The target was the bacterial molybdopterin synthase sulfur carrier subunit.

Target sequence: MPVVWIPSLMRALTDNRDQICVDGETLREVVQNLEAKHPGIRGRVIEDDRIKPGLAVSINGEVTNDGLRARVTANDEIHFVAAISGGSHRRA

Starting minibinder, 80 residues: SRLARIRYVRRYLADSRQEFVIFIRLIRRAGSYSRDELESLFIRSGGEYVEAFSSESGLSRDEVIALMEERFDELVDELD

Modelled complex:
């Protein structure tokens, strides 16, 4: 099963677990199955049926540009991290 | 006490190791950045963490930023 690494800010939703194994052949399926086990997770990573702005997904250390359609295999490690552009703040 | 608040944030920063390591690796792959530039990107992109840690600990944002900079240095040294 793929392994989803849960960021510290989301661990209140996963009973303080940092790793959750869930099935899925796409990132969408993985997030759906993760939500079924730990309600609230989908709302932390998806907005308007897309990965939230300011959030990036890494599969095996590689950022995917495929969003929720990214293919996932049983040996994959999935991380949710801040997107580099998410730190934008051009107010000055 | 202030020391207890600092220890709380440091523990939370230790618990955030994996997403911080992945983030640092992503920055390094995205371009050629000096260590100071990597640190700036790490801190600026970590605003949600700064906000949460400051709110939960009672330390100021500047104090939390200093702790995150310390953590960044530890992680970069470990990865190098």
């Amino acid at each position: 099963m793929p392994v989803v690494w849960i960021p510290s800010l989301m661990r209140a939703l996963t009973d303080n677990r940092d790793q959750i194994c869930v099935d899925g052949e796409t990132l969408r399926e993985v997030v759906q199955n993760l939500e079924a086990k730990h309600p609230g997770i989908r709302g932390r990573v998806i907005e308007d049926d897309r990965i939230k702005p300011g959030l990036a997904v890494s599969i095996n250390g590689e950022v995917t540009n495929d969003g929720l359609r990214a293919r996932v295999t049983a040996n994959d490690e999935i991380h949710f991290v801040a997107a580099i552009s998410g730190g934008s703040h051009r107010r000055a | 006490s202030r020391l207890a608040r600092i220890r709380y944030v440091r523990r939370y920063l230790a618990d955030s190791r994996q997403e911080f390591v992945i983030f640092i690796r992503l920055i390094r792959r995205a371009g050629s950045y000096s260590r100071d530039e990597l640190e700036s990107l790490f801190i600026r992109s970590g605003g949600e963490y700064v906000e949460a840690f400051s709110s939960e600990s009672g330390l100021s944002r500047d104090e939390v930023i200093a702790l995150m900079e310390e953590r960044f240095d530890e992680l970069v040294d470990e990865l190098d």

All structures and binding effects described here were predicted by computation, and none was measured.

The first candidate, E19->R in binder helix 1, was predicted to diminish binding sharply. The glutamate had rested against target P7, hydrogen-bonded to both the backbone and side chain of target S8, and formed a salt bridge with target R11. With arginine, the binder could not be placed reliably, probably because a positive charge now faced R11 and the hydrogen-bond acceptors were gone. The starting design remained the parent, the best design so far and the basis for further substitutions.

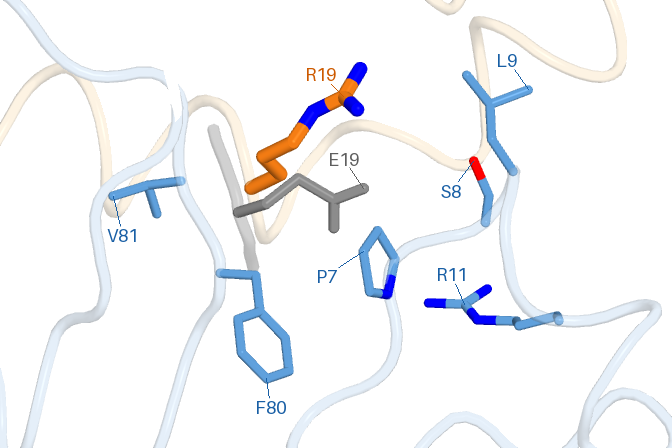
E19->R is shown with the old side chain in gray, the new one in orange, and target P7, S8, L9, R11, F80 and V81 in blue. Each close-up shows one of several predicted models, with close polar atoms joined by dashes; some don't hold up in repeat predictions, and the text doesn't count them.

E19->L was computed to be strongly unfavorable and gave no dependable bound structure. Leucine suits a helix and brings no repelling charge, but it can neither hydrogen-bond to target S8 through its side chain nor pair with target R11. This suggested that the polar contacts of glutamate mattered in their own right.

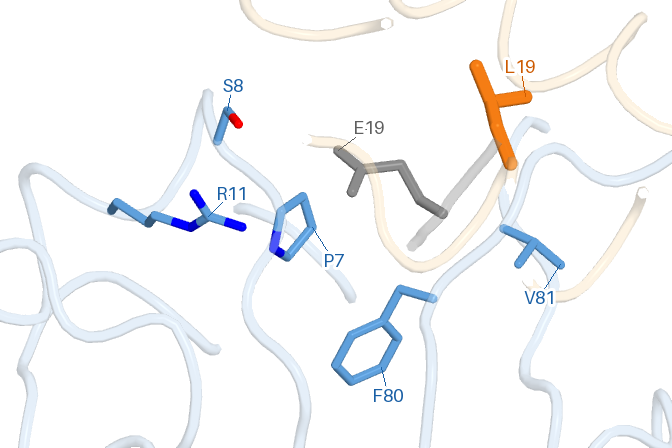
E19->L is shown beside target P7, S8, R11, F80 and V81.

In binder helix 2, A52->F was predicted to diminish binding. The alanine had only grazed target L9, and the phenylalanine variant had no well-defined position on the target. A larger hydrophobic group can turn a marginal contact into a substantial one, but here there may have been too little room for a ring.

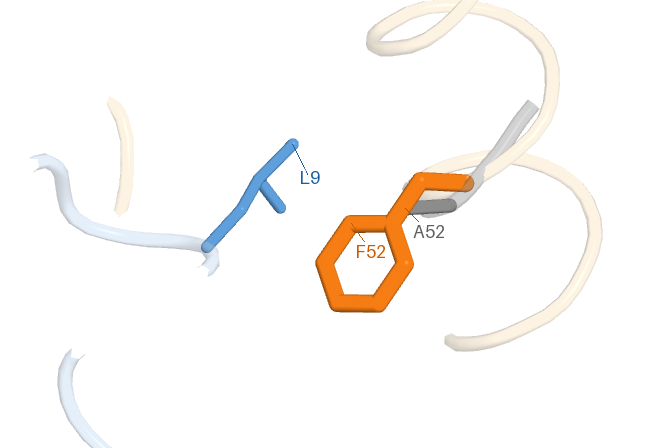
A52->F is shown near target L9, with the variant superimposed on the parent's pose.

The helix 1 substitution F23->W was predicted to boost binding. Phenylalanine had lain against target A82, and tryptophan kept that contact while adding a hydrogen bond to the A82 backbone. The indole NH offers a donor that a phenyl ring lacks, so the gain plausibly came from combining aromatic packing with a directional polar bond. This candidate became the parent.

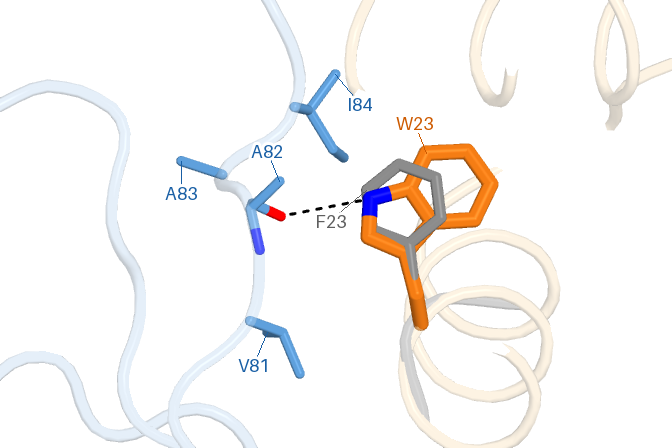
F23->W is shown alongside target V81, A82, A83 and I84.

I22->L, one position earlier in the helix, was computed to be unfavorable. Both isomers contacted target H79 and V81, but the hydrogen bond from binder W23 to the target A82 backbone disappeared, while binder A52 gained a contact with target L9. Moving the side-chain branch outward by one carbon may have changed how the helix sat. The parent kept its isoleucine.

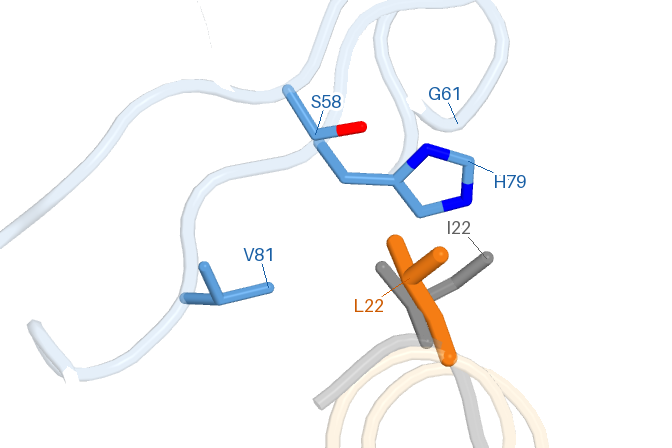
I22->L is shown with target S58, G61, H79 and V81.

At the same position, I22->Q was predicted to diminish binding greatly. Where isoleucine had nestled against target H79 and V81, glutamine left the complex uncertain. An amide pays a price for leaving water unless it finds hydrogen-bond partners, and this patch probably offered it too little in return.

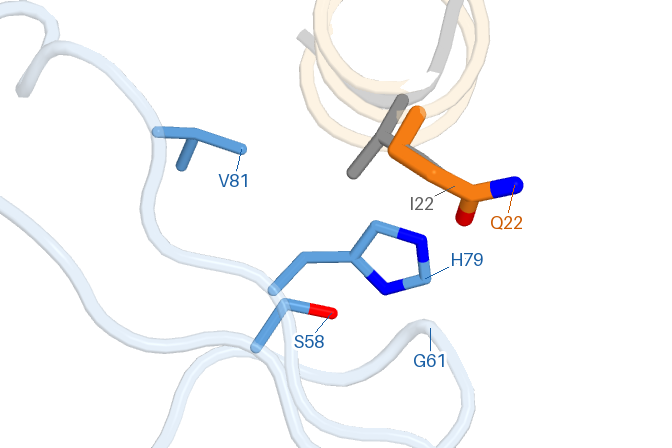
I22->Q is shown facing target S58, G61, H79 and V81.

The pair D15->S + Y49->W was computed to be highly unfavorable. In the parent, D15 of helix 1 hydrogen-bonded through its backbone to target R11, and Y49 of helix 2 leaned on target L9. No reliable arrangement emerged for the candidate. Lost negative charge near R11 or extra bulk beside L9 could have been responsible, but the two effects could not be separated.

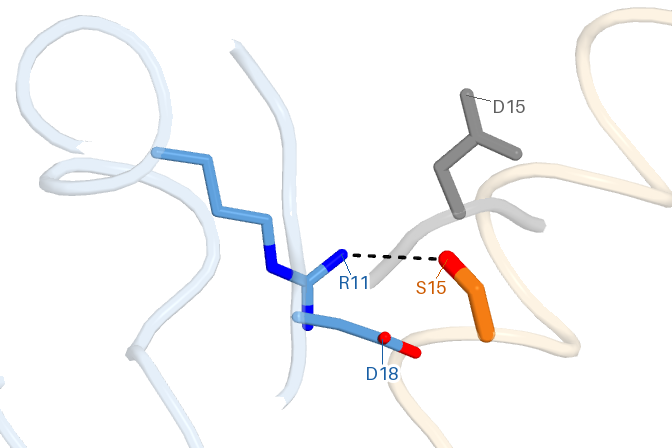
The D15->S substitution of this pair is shown with target R11 and D18.

For L26->F, the prediction was greatly diminished binding. This helix 1 leucine had fitted against target E62 and V63, whereas the phenylalanine variant could not be seated with confidence. Both residues are hydrophobic, so the likely difficulty was the shape of the wider, more rigid ring.

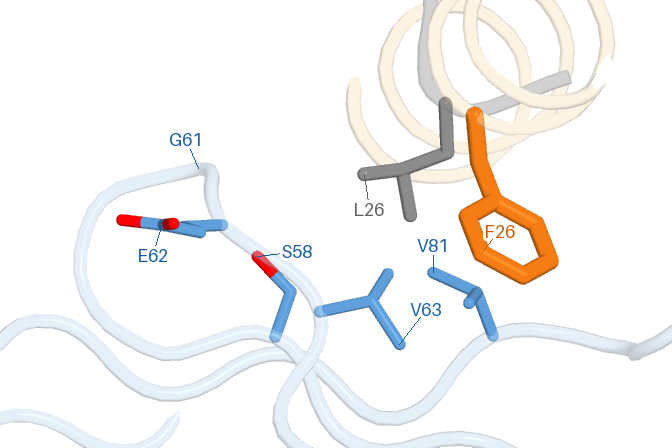
L26->F is shown among target S58, G61, E62, V63 and V81.

Shortening a side chain with E19->D was computed to be unfavorable. Aspartate preserved the contact with target P7, the hydrogen bonds to S8 and the salt bridge with R11. Farther along the helix, however, binder I22 lost target V81, which binder L26 now touched, and binder W23 lost its hydrogen bond to target A82. Reaching the same partners with one less methylene may have pulled the helix out of its preferred position.

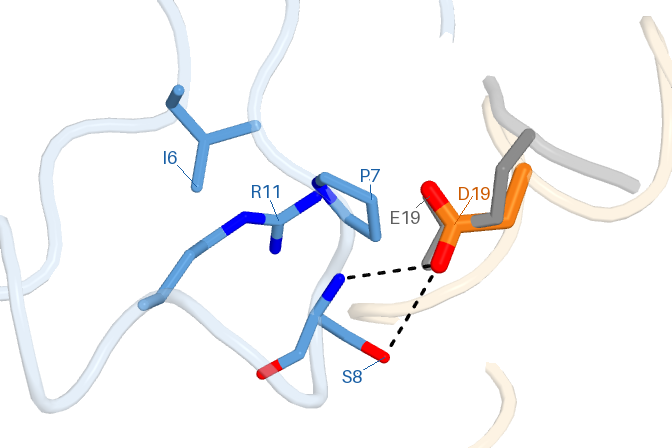
E19->D is shown next to target I6, P7, S8 and R11.

E48->M in helix 2 was predicted to diminish binding severely. The glutamate had only brushed target L9, yet methionine left the binder without a trustworthy placement. So faint a contact did not explain an effect of this size, although the loss of negative charge may have contributed.

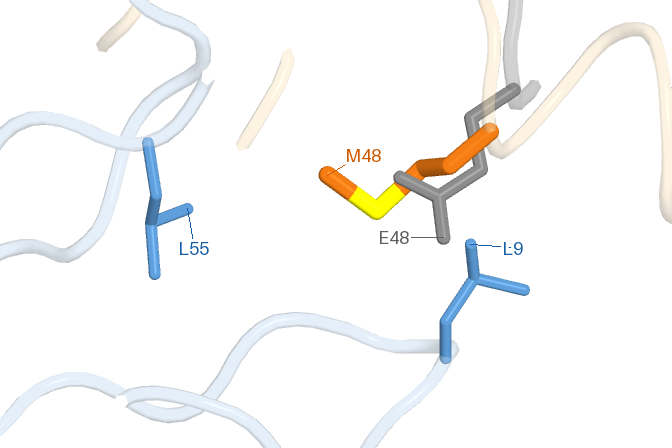
E48->M is shown with target L9 and L55.

Together, D15->A + Q18->F were computed to be unfavorable. Alanine retained the backbone hydrogen bond to target R11, which requires no particular side chain, and phenylalanine lay against target W5 as glutamine had. The contacts of these two helix 1 positions therefore offered no explanation, and the parent still carried only F23->W.

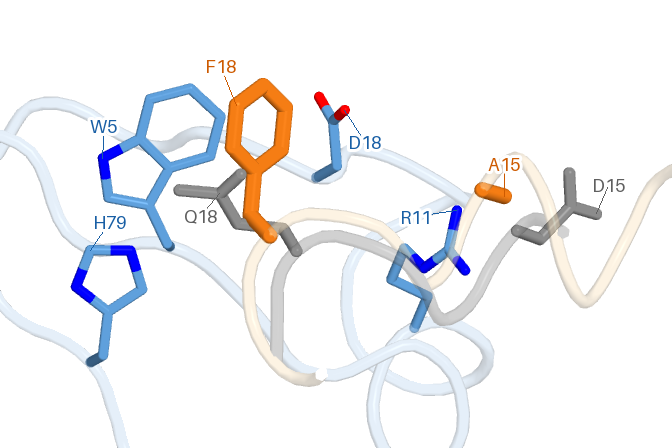
D15->A + Q18->F is shown with target W5, R11, D18 and H79.

L26->S was predicted to diminish binding steeply, and no credible complex was obtained. Serine is small and polar, and probably could not replace the leucine's packing against target E62 and V63. Taken with the phenylalanine result, this pointed to a site suited to a medium-sized aliphatic side chain.

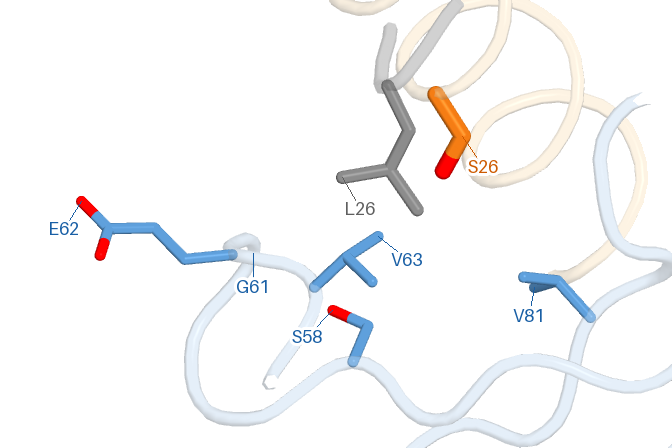
L26->S is shown overlaid on the parent's pose, near target S58, G61, E62, V63 and V81.

The substitution Q18->P was computed to be strongly favorable. Proline took over the glutamine's contact with target W5, and binder Y12 gained a contact with target L9. Proline is usually costly within a helix because it lacks a backbone NH and tends to introduce a bend. Here its ring may have stacked well on the target's indole, or a slight bend may have improved the fit of helix 1. P18 joined W23 in the new parent.

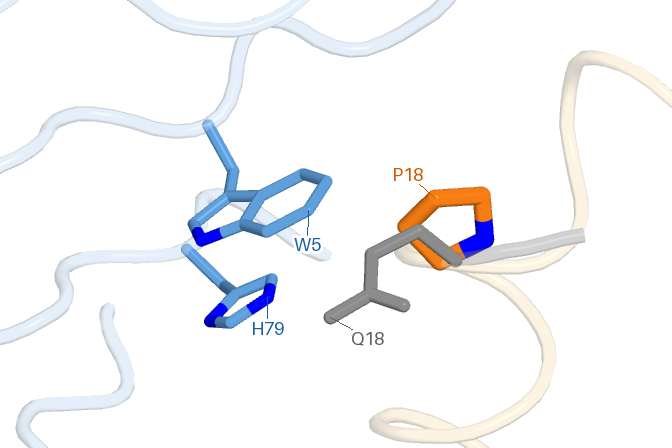
Q18->P is shown against target W5 and H79.

R29->K + E39->R was predicted to boost binding. In the parent, R29 of helix 1 hydrogen-bonded to the target G61 backbone. Lysine kept that bond and also formed a salt bridge with target E62, a pairing that arginine had shown in the starting design but not in this parent. Binder position 39, in helix 2, made no lasting target contact with either side chain. The salt bridge was a plausible contributor, but the charge reversal could also have acted indirectly, and neither substitution was tested alone. Both were carried forward.

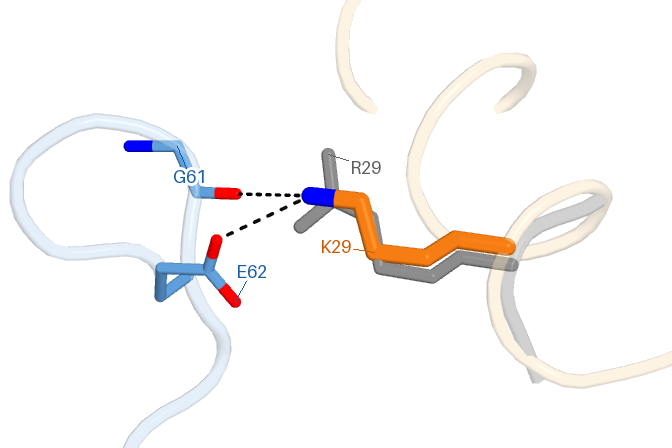
The R29->K substitution of this pair is shown with target G61 and E62.

With W23->Y + I27->R, predicted binding was essentially unchanged. Tyrosine still covered target A82 and I84 but lacked the tryptophan's hydrogen bond to the A82 backbone. Arginine, a turn farther along helix 1, kept the isoleucine's contact with target I84 and added a hydrogen bond to its backbone, while binder L26 lost touch with target E62. Gains and losses may have cancelled, and the parent was retained.

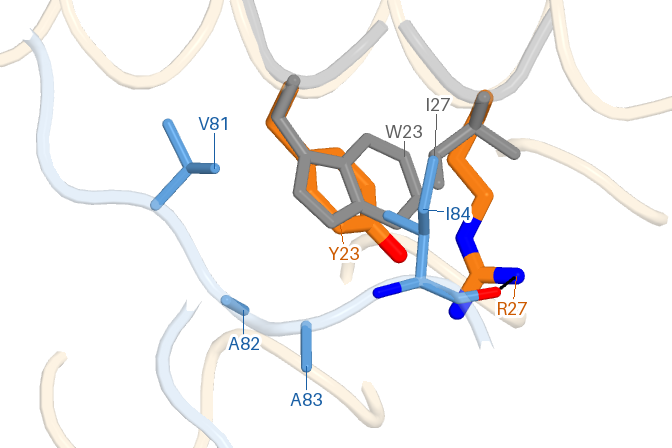
W23->Y + I27->R is shown along target V81, A82, A83 and I84.

I27->A was computed to be favorable. Alanine still reached target I84, and new contacts appeared on binder helix 2, where L41 met target G86 and S45 hydrogen-bonded to the target A83 backbone. Trimming the side chain may have allowed this target loop to settle closer to the second helix, so that the benefit arose away from the substituted position. This candidate became the parent.

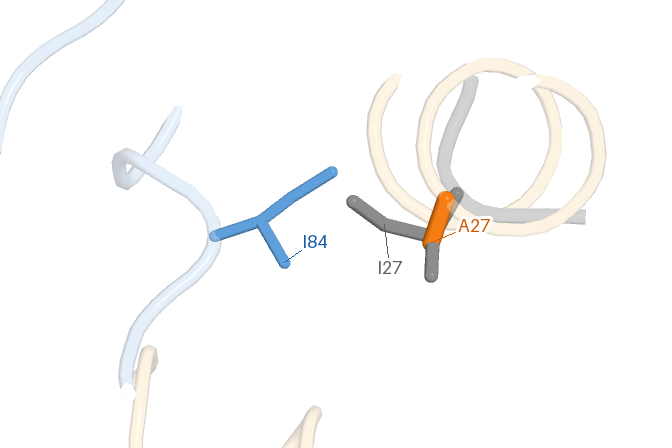
I27->A is shown beside target I84.

Removing a side chain with I22->G was predicted to diminish binding markedly. Isoleucine had engaged target H79 and V81, whereas glycine scarcely reached V81. Binder L26 also lost target E62, and binder F53 lost target L9. Glycine probably left a cavity and loosened the helix, with effects that spread across the interface.

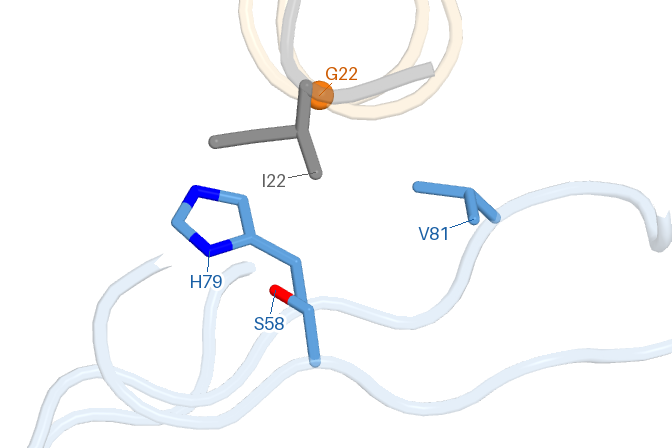
I22->G is shown with target S58, H79 and V81.

On its own, D15->A was computed to be about neutral and was not carried forward. The backbone hydrogen bond to target R11 persisted, suggesting that the aspartate side chain added little. This cast suspicion on Q18->F in the earlier pairing, although the parent had changed in between.

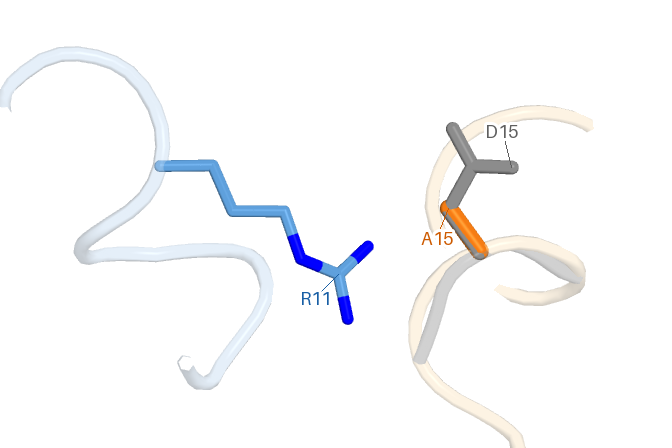
D15->A is shown near target R11.

The best design overall carried Q18->P + F23->W + I27->A + R29->K + E39->R. It was predicted to bind far better than the starting design, and its interface was modelled with confidence.

Final sequence: SRLARIRYVRRYLADSRPEFVIWIRLARKAGSYSRDELRSLFIRSGGEYVEAFSSESGLSRDEVIALMEERFDELVDELD

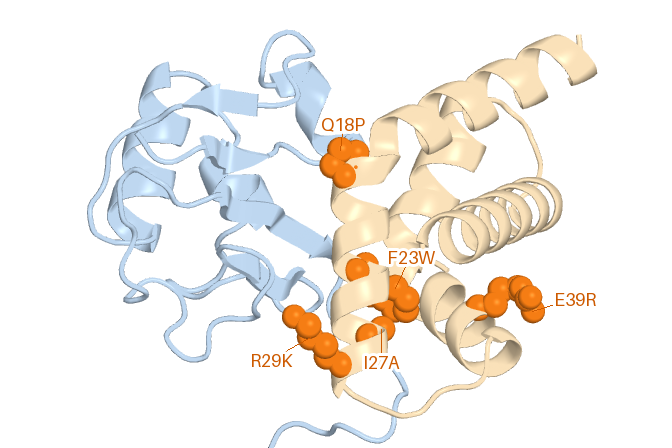
The whole final complex is shown with the target in pale blue, the binder in pale orange, and side chains that differ from the start as orange spheres.

The predictions favored a binder whose first helix carried most of the interface. Position 19 called for glutamate, with the charge and reach to engage target S8 and R11. Isoleucine was preferred at 22, against target H79 and V81, and leucine at 26, against target E62 and V63. Around these, the favored residues were proline at 18 on target W5, tryptophan at 23 bonding to the target A82 backbone, and a small alanine at 27 beside target I84. Lysine at 29 met target G61 and E62, though its benefit was seen only together with binder R39. Binder Y12 and S16 added contacts at target S8, while position 15 worked through its backbone and tolerated alanine.

Helix 2 supported this arrangement in the final model. Its L41 and S45 lay along the target loop from A83 to G86, its E48, Y49 and F53 gathered around target L9, and E48 also formed a salt bridge with target R44, a possible reason to keep an acid there. The predictions argued against reversing, removing or shortening the acidic side chain at binder position 19, against a reshaped, polar or absent side chain at 22, and against an aromatic or small polar one at 26. They also disfavored methionine at 48 and phenylalanine at 52, so added hydrophobic bulk appeared to be no substitute for a close match of shape and charge.